Researcher: Which surface of the target, a DUF1018 domain-containing protein from Flavobacteriales, does this nanobody cover? Both chains are numbered sequentially, without an antibody scheme.

Target: MITTDQIKTIQTIFSSKKKLDRDERLAYISGFFQQDIKSLKDLTKIQAIHLTRHLNGEETKQFQIYAYFDTQNPQHRALLARCHELGWVQDDNPNFVDLNRLGAWLISKRSPVKKALQDMSHKEVSKVIFAIENMIKGKYQ

Starting nanobody: EVQLVESGGGLVQTGDSLRLSCAASGSDFSIDSMAWFRQAPGKQRELVARVTSDGSTYYADFAKVRFTISRDTAKQTVYLQMSSLRPEDTAVYYCAVFIFRLAYWGQGTQVTVSS

A model of the two together, with the target as the first chain:
Amino acid sequence: MITTDQIKTIQTIFSSKKKLDRDERLAYISGFFQQDIKSLKDLTKIQAIHLTRHLNGEETKQFQIYAYFDTQNPQHRALLARCHELGWVQDDNPNFVDLNRLGAWLISKRSPVKKALQDMSHKEVSKVIFAIENMIKGKYQ
Amino acid sequence: EVQLVESGGGLVQTGDSLRLSCAASGSDFSIDSMAWFRQAPGKQRELVARVTSDGSTYYADFAKVRFTISRDTAKQTVYLQMSSLRPEDTAVYYCAVFIFRLAYWGQGTQVTVSS
Repeated sequence: MITTDQIKTIQTIFSSKKKLDRDERLAYISGFFQQDIKSLKDLTKIQAIHLTRHLNGEETKQFQIYAYFDTQNPQHRALLARCHELGWVQDDNPNFVDLNRLGAWLISKRSPVKKALQDMSHKEVSKVIFAIENMIKGKYQ
Repeated sequence: EVQLVESGGGLVQTGDSLRLSCAASGSDFSIDSMAWFRQAPGKQRELVARVTSDGSTYYADFAKVRFTISRDTAKQTVYLQMSSLRPEDTAVYYCAVFIFRLAYWGQGTQVTVSS
């Protein structure tokens, strides 16, 4: 069953991201699971994990558009190959780059160029490739 | 469908050399890079070396001095020349080929280095 730490985590996420009272939160959660949830204590550990990932946006593809690539662009192809080396691949299909993870990183504070990949110049993509290559060096030290 | 054929693994003694090869066939697209990874028992798979279509190479630190990656683009074949082998090089060595966002992996070839 759900742990006390998981309950606190879910409550914190709801407080930081939404202005919903207790009944409104439970209605939201009931809609998410398609089941009548009367209390957070009624969730399983696995349901709590799924809800937490959903509330944090980890299960959505919302960042994938920033990683859309041009198959005719050699730099885009090189970047995708570096993502394989870094292990940024889909959990359920590990032969494929996780474009949502790449896209989220591209617009994050860690990226040297905060743009969609297709909007970057040649020099800008070079900076991104260099940053990813440095992460690879750190991973395989 | 891309097929990878690996060869060259085996049992050798410390100080020996081995040459691994991996031929890729069946691709309708240019291969962007070819790589060798290895996985020792109880460890995660790790990058050994890569070579890109333009001939640029990268080596993990443990491989920089003792290993050489090379590529025959006409044959779509990648090689790993391993010299001065040590027991810690014992692992399954995997060939990988990357095409856009997709990776293809070989079945792996065992390299065992005895003391």

Modeller: It covers a helix running through target Arg77, Ala81, Arg82, His84 and Glu85, a loop patch around Phe69 and Asn95 to Leu99, and the C-terminal helix at Ile136, Lys137 and Tyr140. All structures and outcomes here come from computer prediction, with nothing measured in a laboratory.

Researcher: What does F98L do in the binder's CDR3?

Modeller: Predicted affinity falls sharply. Phe98 rests against target Ala81 and His84, and with leucine there is no reliable binding pose. A flat ring probably covers this part of the helix better than a smaller, branched side chain.

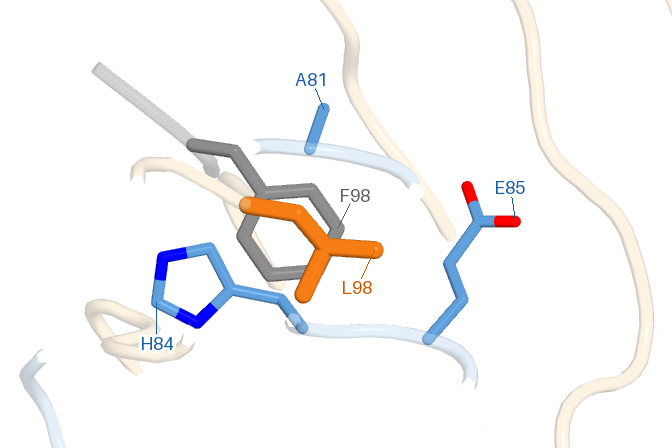
F98L overlaid on the earlier pose near target Ala81, His84 and Glu85, with the old side chain gray, the new one orange and target residues blue. Here and below, any dashes link polar atoms that lie close in one sampled model; the description keeps to bonds found in a majority of the models.

Researcher: And R50W/Y58W, in CDR2?

Modeller: Predicted affinity falls a long way. Binder Arg50 forms a salt bridge with target Glu85 and lies against Arg82 despite their like charges, while binder Tyr58 leans on Ile136 and Lys137. The variant has no dependable pose. Lost charge or added bulk could be responsible, and the mutations cannot be separated.

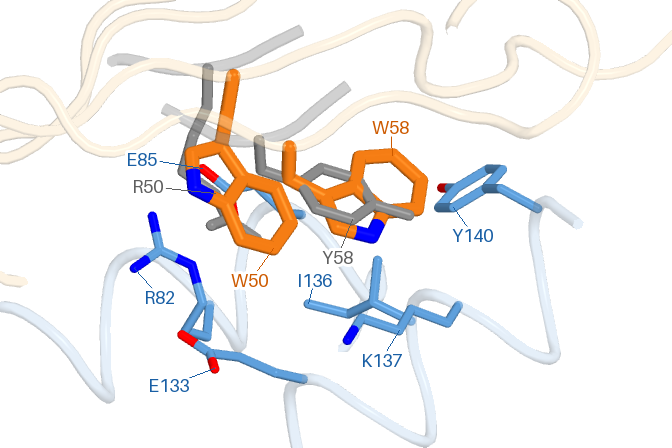
R50W/Y58W beside target Arg82, Glu85, Ile136 and Lys137.

Researcher: How does S33W fare in CDR1?

Modeller: There is a large fall in predicted affinity. Binder Ser33 hydrogen-bonds to target Arg82, whereas the tryptophan variant cannot be placed with confidence. Its large ring removes the hydroxyl and probably crowds the helix.

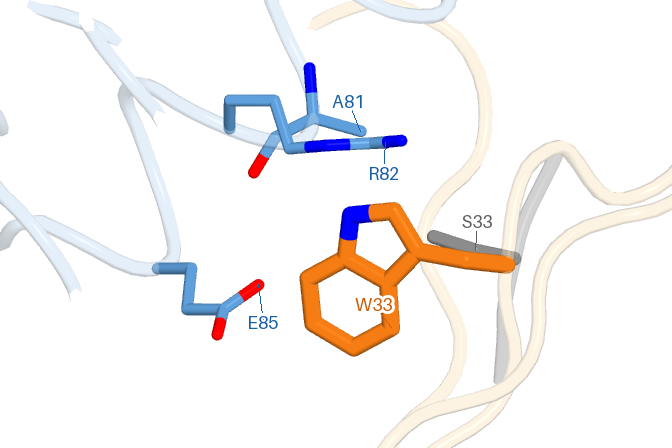
S33W beside target Ala81, Arg82 and Glu85.

Researcher: What about L102R, in CDR3?

Modeller: Predicted affinity rises sharply, making this the best design so far. Binder Leu102 touches target Asn95 and Phe96; arginine keeps only Phe96, and neighbouring Arg101 loses target Leu99. Arginine can lay its long side chain against a ring while its charge stays in water, but these contacts do not explain the gain.

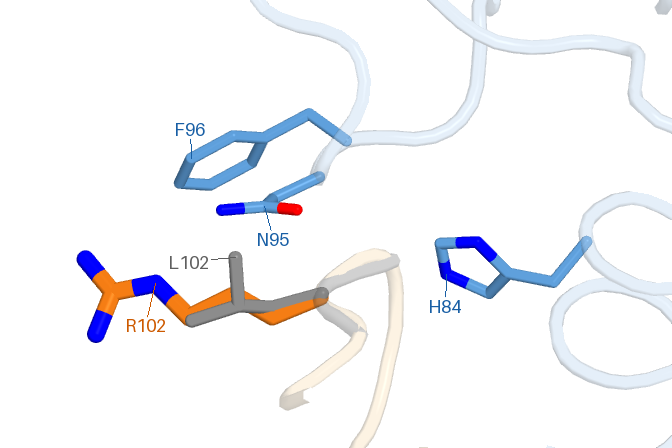
L102R beside target His84, Asn95 and Phe96.

Researcher: With Arg102 carried forward, what does F100G do?

Modeller: Predicted affinity rises, and this becomes the best design so far. Binder Phe100 sits against target Thr71 and Arg77, while glycine only grazes Arg77, Leu80, Ala81 and His84. Next door, binder Arg101 regains Leu99 and adds a hydrogen bond to the backbone of target Val97. Less bulk and more flexibility may let CDR3 settle better.

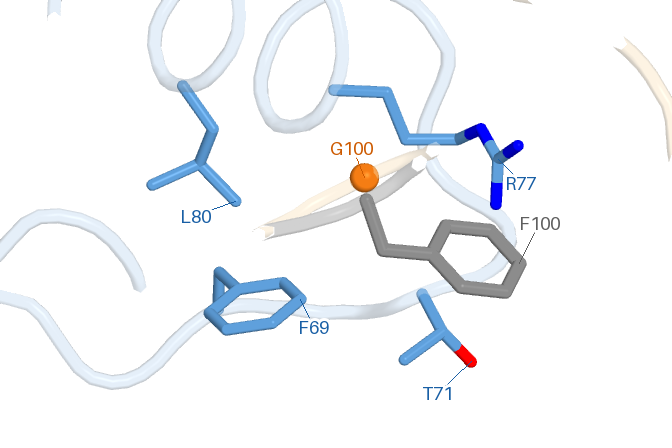
F100G beside target Phe69, Thr71, Arg77 and Leu80.

Researcher: Keeping Gly100 too, how does R50H/R101F compare?

Modeller: Predicted affinity falls steeply, and no trustworthy pose emerges. Binder Arg101 lies against target Phe69, Phe96, Val97 and Leu99, where a rigid ring might fit poorly. Histidine at 50 is also shorter than arginine and mostly uncharged, a poor partner for target Glu85. Either mutation could be the cause.

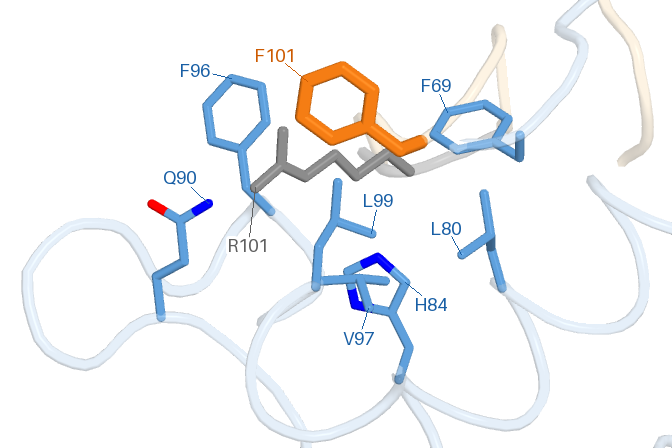
The R101F mutation among target Phe69, Phe96, Val97 and Leu99.

Researcher: And R101G/A103V, both in CDR3?

Modeller: Predicted affinity falls heavily. Gly101 keeps the backbone hydrogen bond to target His84 but loses the hydrophobic contacts and the bonds to Val97. Val103 matches alanine's contacts with target His84 and Asn95. In CDR1, binder Ser30 and Ser33 lose their hydrogen bonds to Arg77 and Arg82. Uncovering the hydrophobic patch seems the likelier cause, though valine is not tested alone.

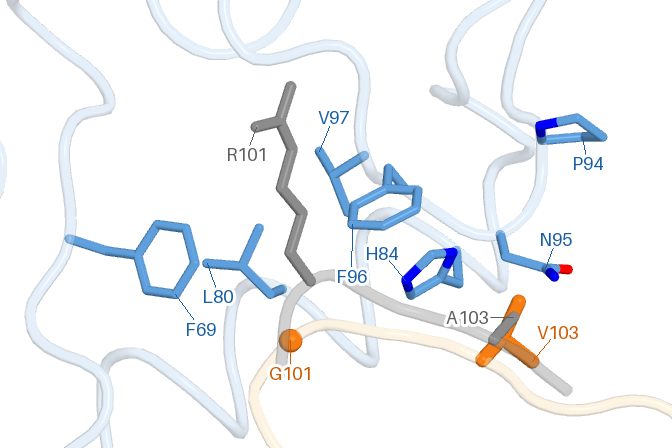
R101G/A103V near target Phe69, His84, Asn95, Phe96 and Val97.

Researcher: What happens with R50M/Y58R?

Modeller: The fall in predicted affinity is large, and the pose becomes uncertain. Methionine has much of Arg50's length but no charge to pair with target Glu85. Arginine at 58 replaces a ring lying on target Lys137 with a like charge. Both are plausible costs.

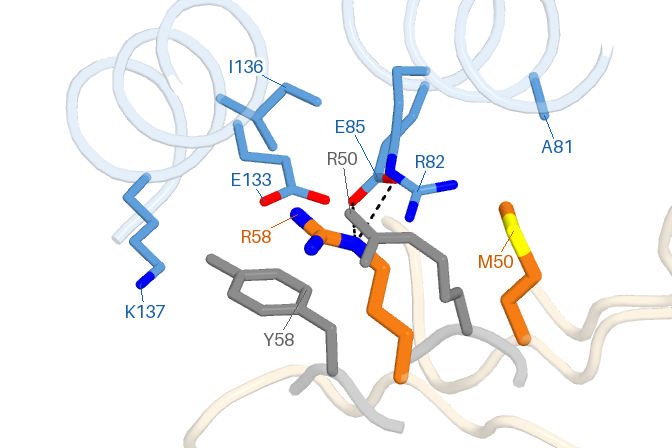
R50M/Y58R beside target Arg82, Glu85, Ile136 and Lys137.

Researcher: What does F98R give?

Modeller: Predicted affinity falls far below that of the best design so far. No convincing pose remains once the ring against target Ala81 and His84 is gone. Although Glu85 is nearby, a flexible, charged side chain appears to be a poor substitute.

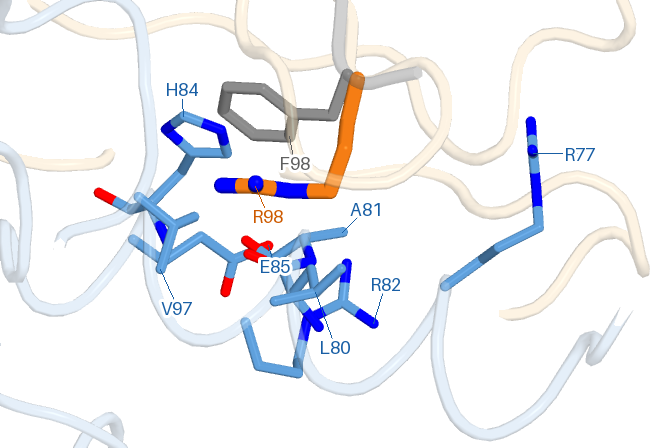
F98R overlaid on the earlier pose near target Ala81, Arg82, His84 and Glu85.

Researcher: How about R101H?

Modeller: Predicted affinity falls. Histidine keeps target Phe69, Phe96 and Val97 and both hydrogen bonds made by its backbone, but trades Leu99 for Leu80 and loses arginine's extra bond to Val97. Binder Asp61 gains a backbone hydrogen bond with target Tyr140. A polar ring may suit this hydrophobic patch less well than arginine's aliphatic stem.

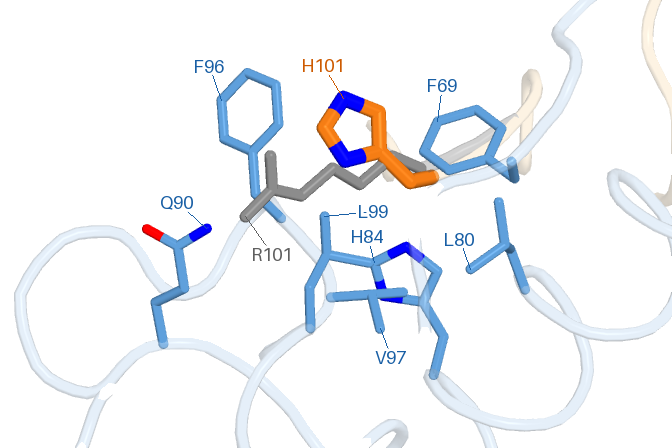
R101H among target Phe69, Leu80, Phe96, Val97 and Leu99.

Researcher: And D32N/R50L, across CDR1 and CDR2?

Modeller: Predicted affinity falls markedly, without a settled pose. The mutations remove the charges behind two salt bridges, binder Asp32 to target Arg77 and binder Arg50 to target Glu85. That probably matters, but their shares are unknown.

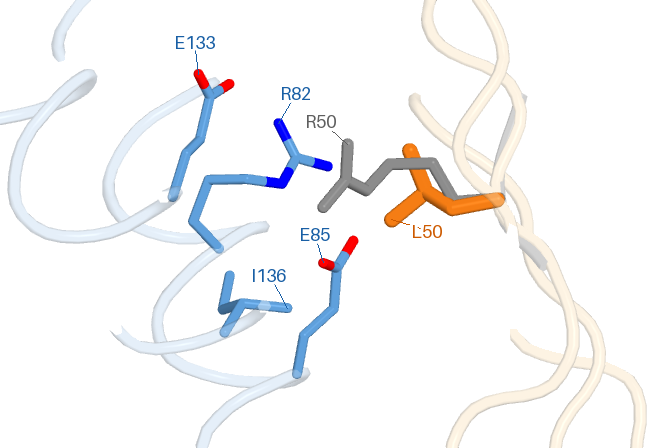
The R50L mutation overlaid on the earlier pose near target Arg82 and Glu85.

Researcher: Where does R50G/R102T land?

Modeller: Predicted affinity again falls a great deal. Gly50 has no lasting contact with the target, while Thr102 still touches target Phe96. Binder Tyr58 picks up Arg82 and Phe98 picks up Glu85, but Ser33 loses its bond to Arg82, and binder Arg101 comes near the like charge of target Arg53. The missing salt bridge is a likely cause, though losing Arg102 may contribute.

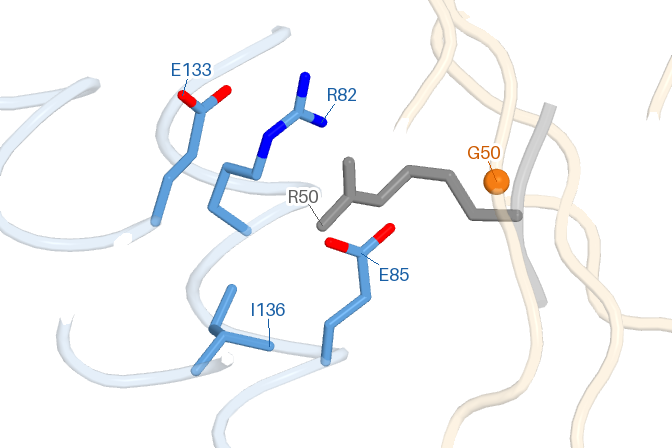
The R50G mutation near target Arg82 and Glu85.

Researcher: What about S33T/R101I?

Modeller: Predicted affinity rises, giving a new best design so far. Thr33 preserves the hydrogen bond to target Arg82. Ile101 keeps Phe69, Phe96, Val97 and Leu99, plus its backbone bonds to His84 and Val97, losing only arginine's extra bond. Binder Phe98 now also reaches Glu85. Isoleucine plausibly covers the hydrophobic patch without bringing a charge into it, but neither mutation can take the credit alone.

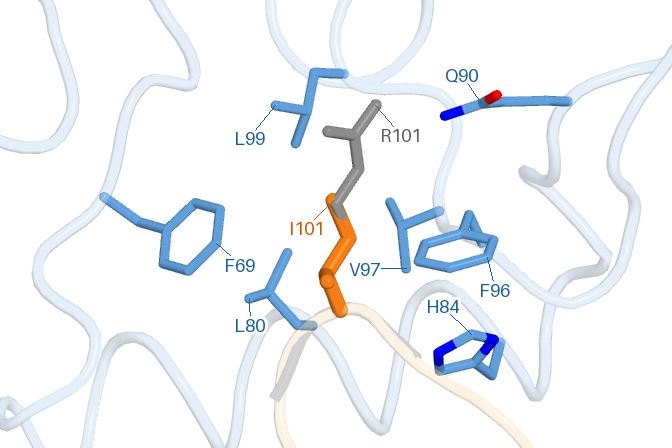
The R101I mutation among target Phe69, Phe96, Val97 and Leu99.

Researcher: With Thr33 and Ile101 in place, what does F98L do?

Modeller: Predicted affinity falls, though less than with this mutation in the starting design. Leucine holds target Ala81 and His84 but misses Glu85, and binder Ala103 stops packing against Asn95. New backbone hydrogen bonds, from binder Asp61 to Tyr140 and Gly100 to His84, do not compensate. The ring's broader coverage still seems to matter.

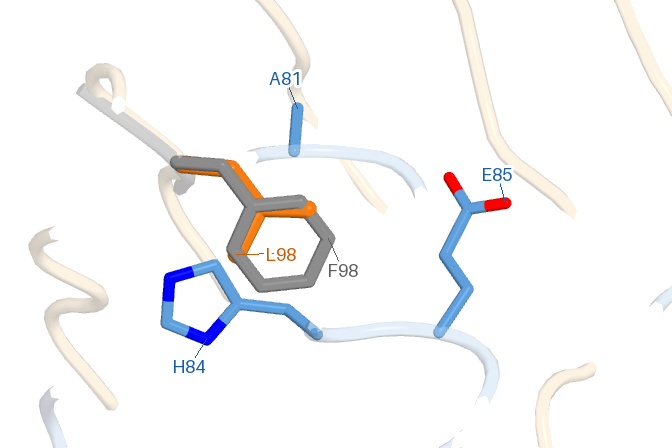
F98L beside target Ala81, His84 and Glu85.

Researcher: And Y58R on its own?

Modeller: Predicted affinity falls sharply. Binder Tyr58 covers target Ile136 and Lys137, while arginine keeps only Ile136, perhaps repelled by the lysine. Binder Glu46 also loses Tyr140, Leu47 loses Glu85, and Arg50 stops packing against Arg82, suggesting that this side of the interface loosens.

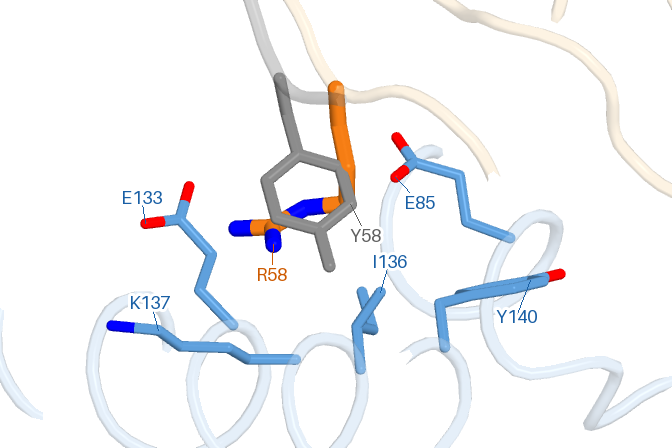
Y58R beside target Glu85, Ile136, Lys137 and Tyr140.

Researcher: Which design comes out best overall?

Modeller: The one carrying S33T/F100G/R101I/L102R. Its predicted affinity is far above the starting design's, and its interface is modelled with confidence.

Final nanobody: EVQLVESGGGLVQTGDSLRLSCAASGSDFSIDTMAWFRQAPGKQRELVARVTSDGSTYYADFAKVRFTISRDTAKQTVYLQMSSLRPEDTAVYYCAVFIGIRAYWGQGTQVTVSS

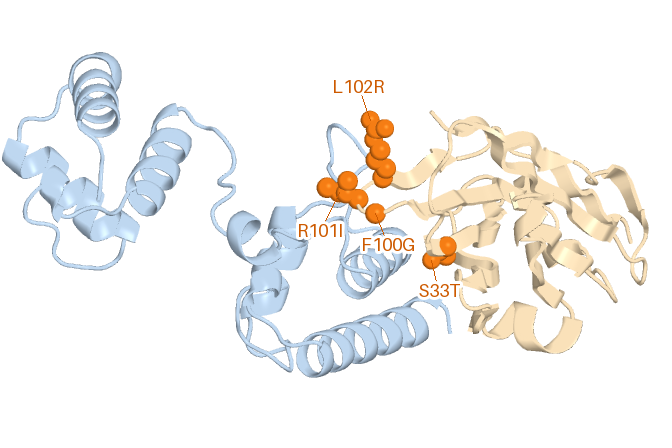
The whole final complex, with the target pale blue, the binder pale orange and side chains that differ from the start as orange spheres.

Researcher: So what does this target want from a binder?

Modeller: The predictions favor aromatic rings at two binder positions: phenylalanine at 98, against target Ala81, His84 and Glu85, and tyrosine at 58, against Ile136 and Lys137. They favor an aliphatic side chain such as isoleucine at 101, covering target Phe69, Phe96, Val97 and Leu99, with glycine at 100 and arginine at 102 on either side. The backbones of 101 and 103 bond to the target's loop.

Along the helix, they favor a small hydroxyl side chain at 33 for target Arg82, and keeping the salt bridges from binder Asp32 to Arg77 and Arg50 to Glu85. Every variant replacing Arg50 falls sharply in predicted affinity, although neither it nor Asp32 is ever changed alone. The predictions argue against tryptophan at 33, arginine at 58, leucine or arginine at 98, and histidine or, less certainly, glycine at 101.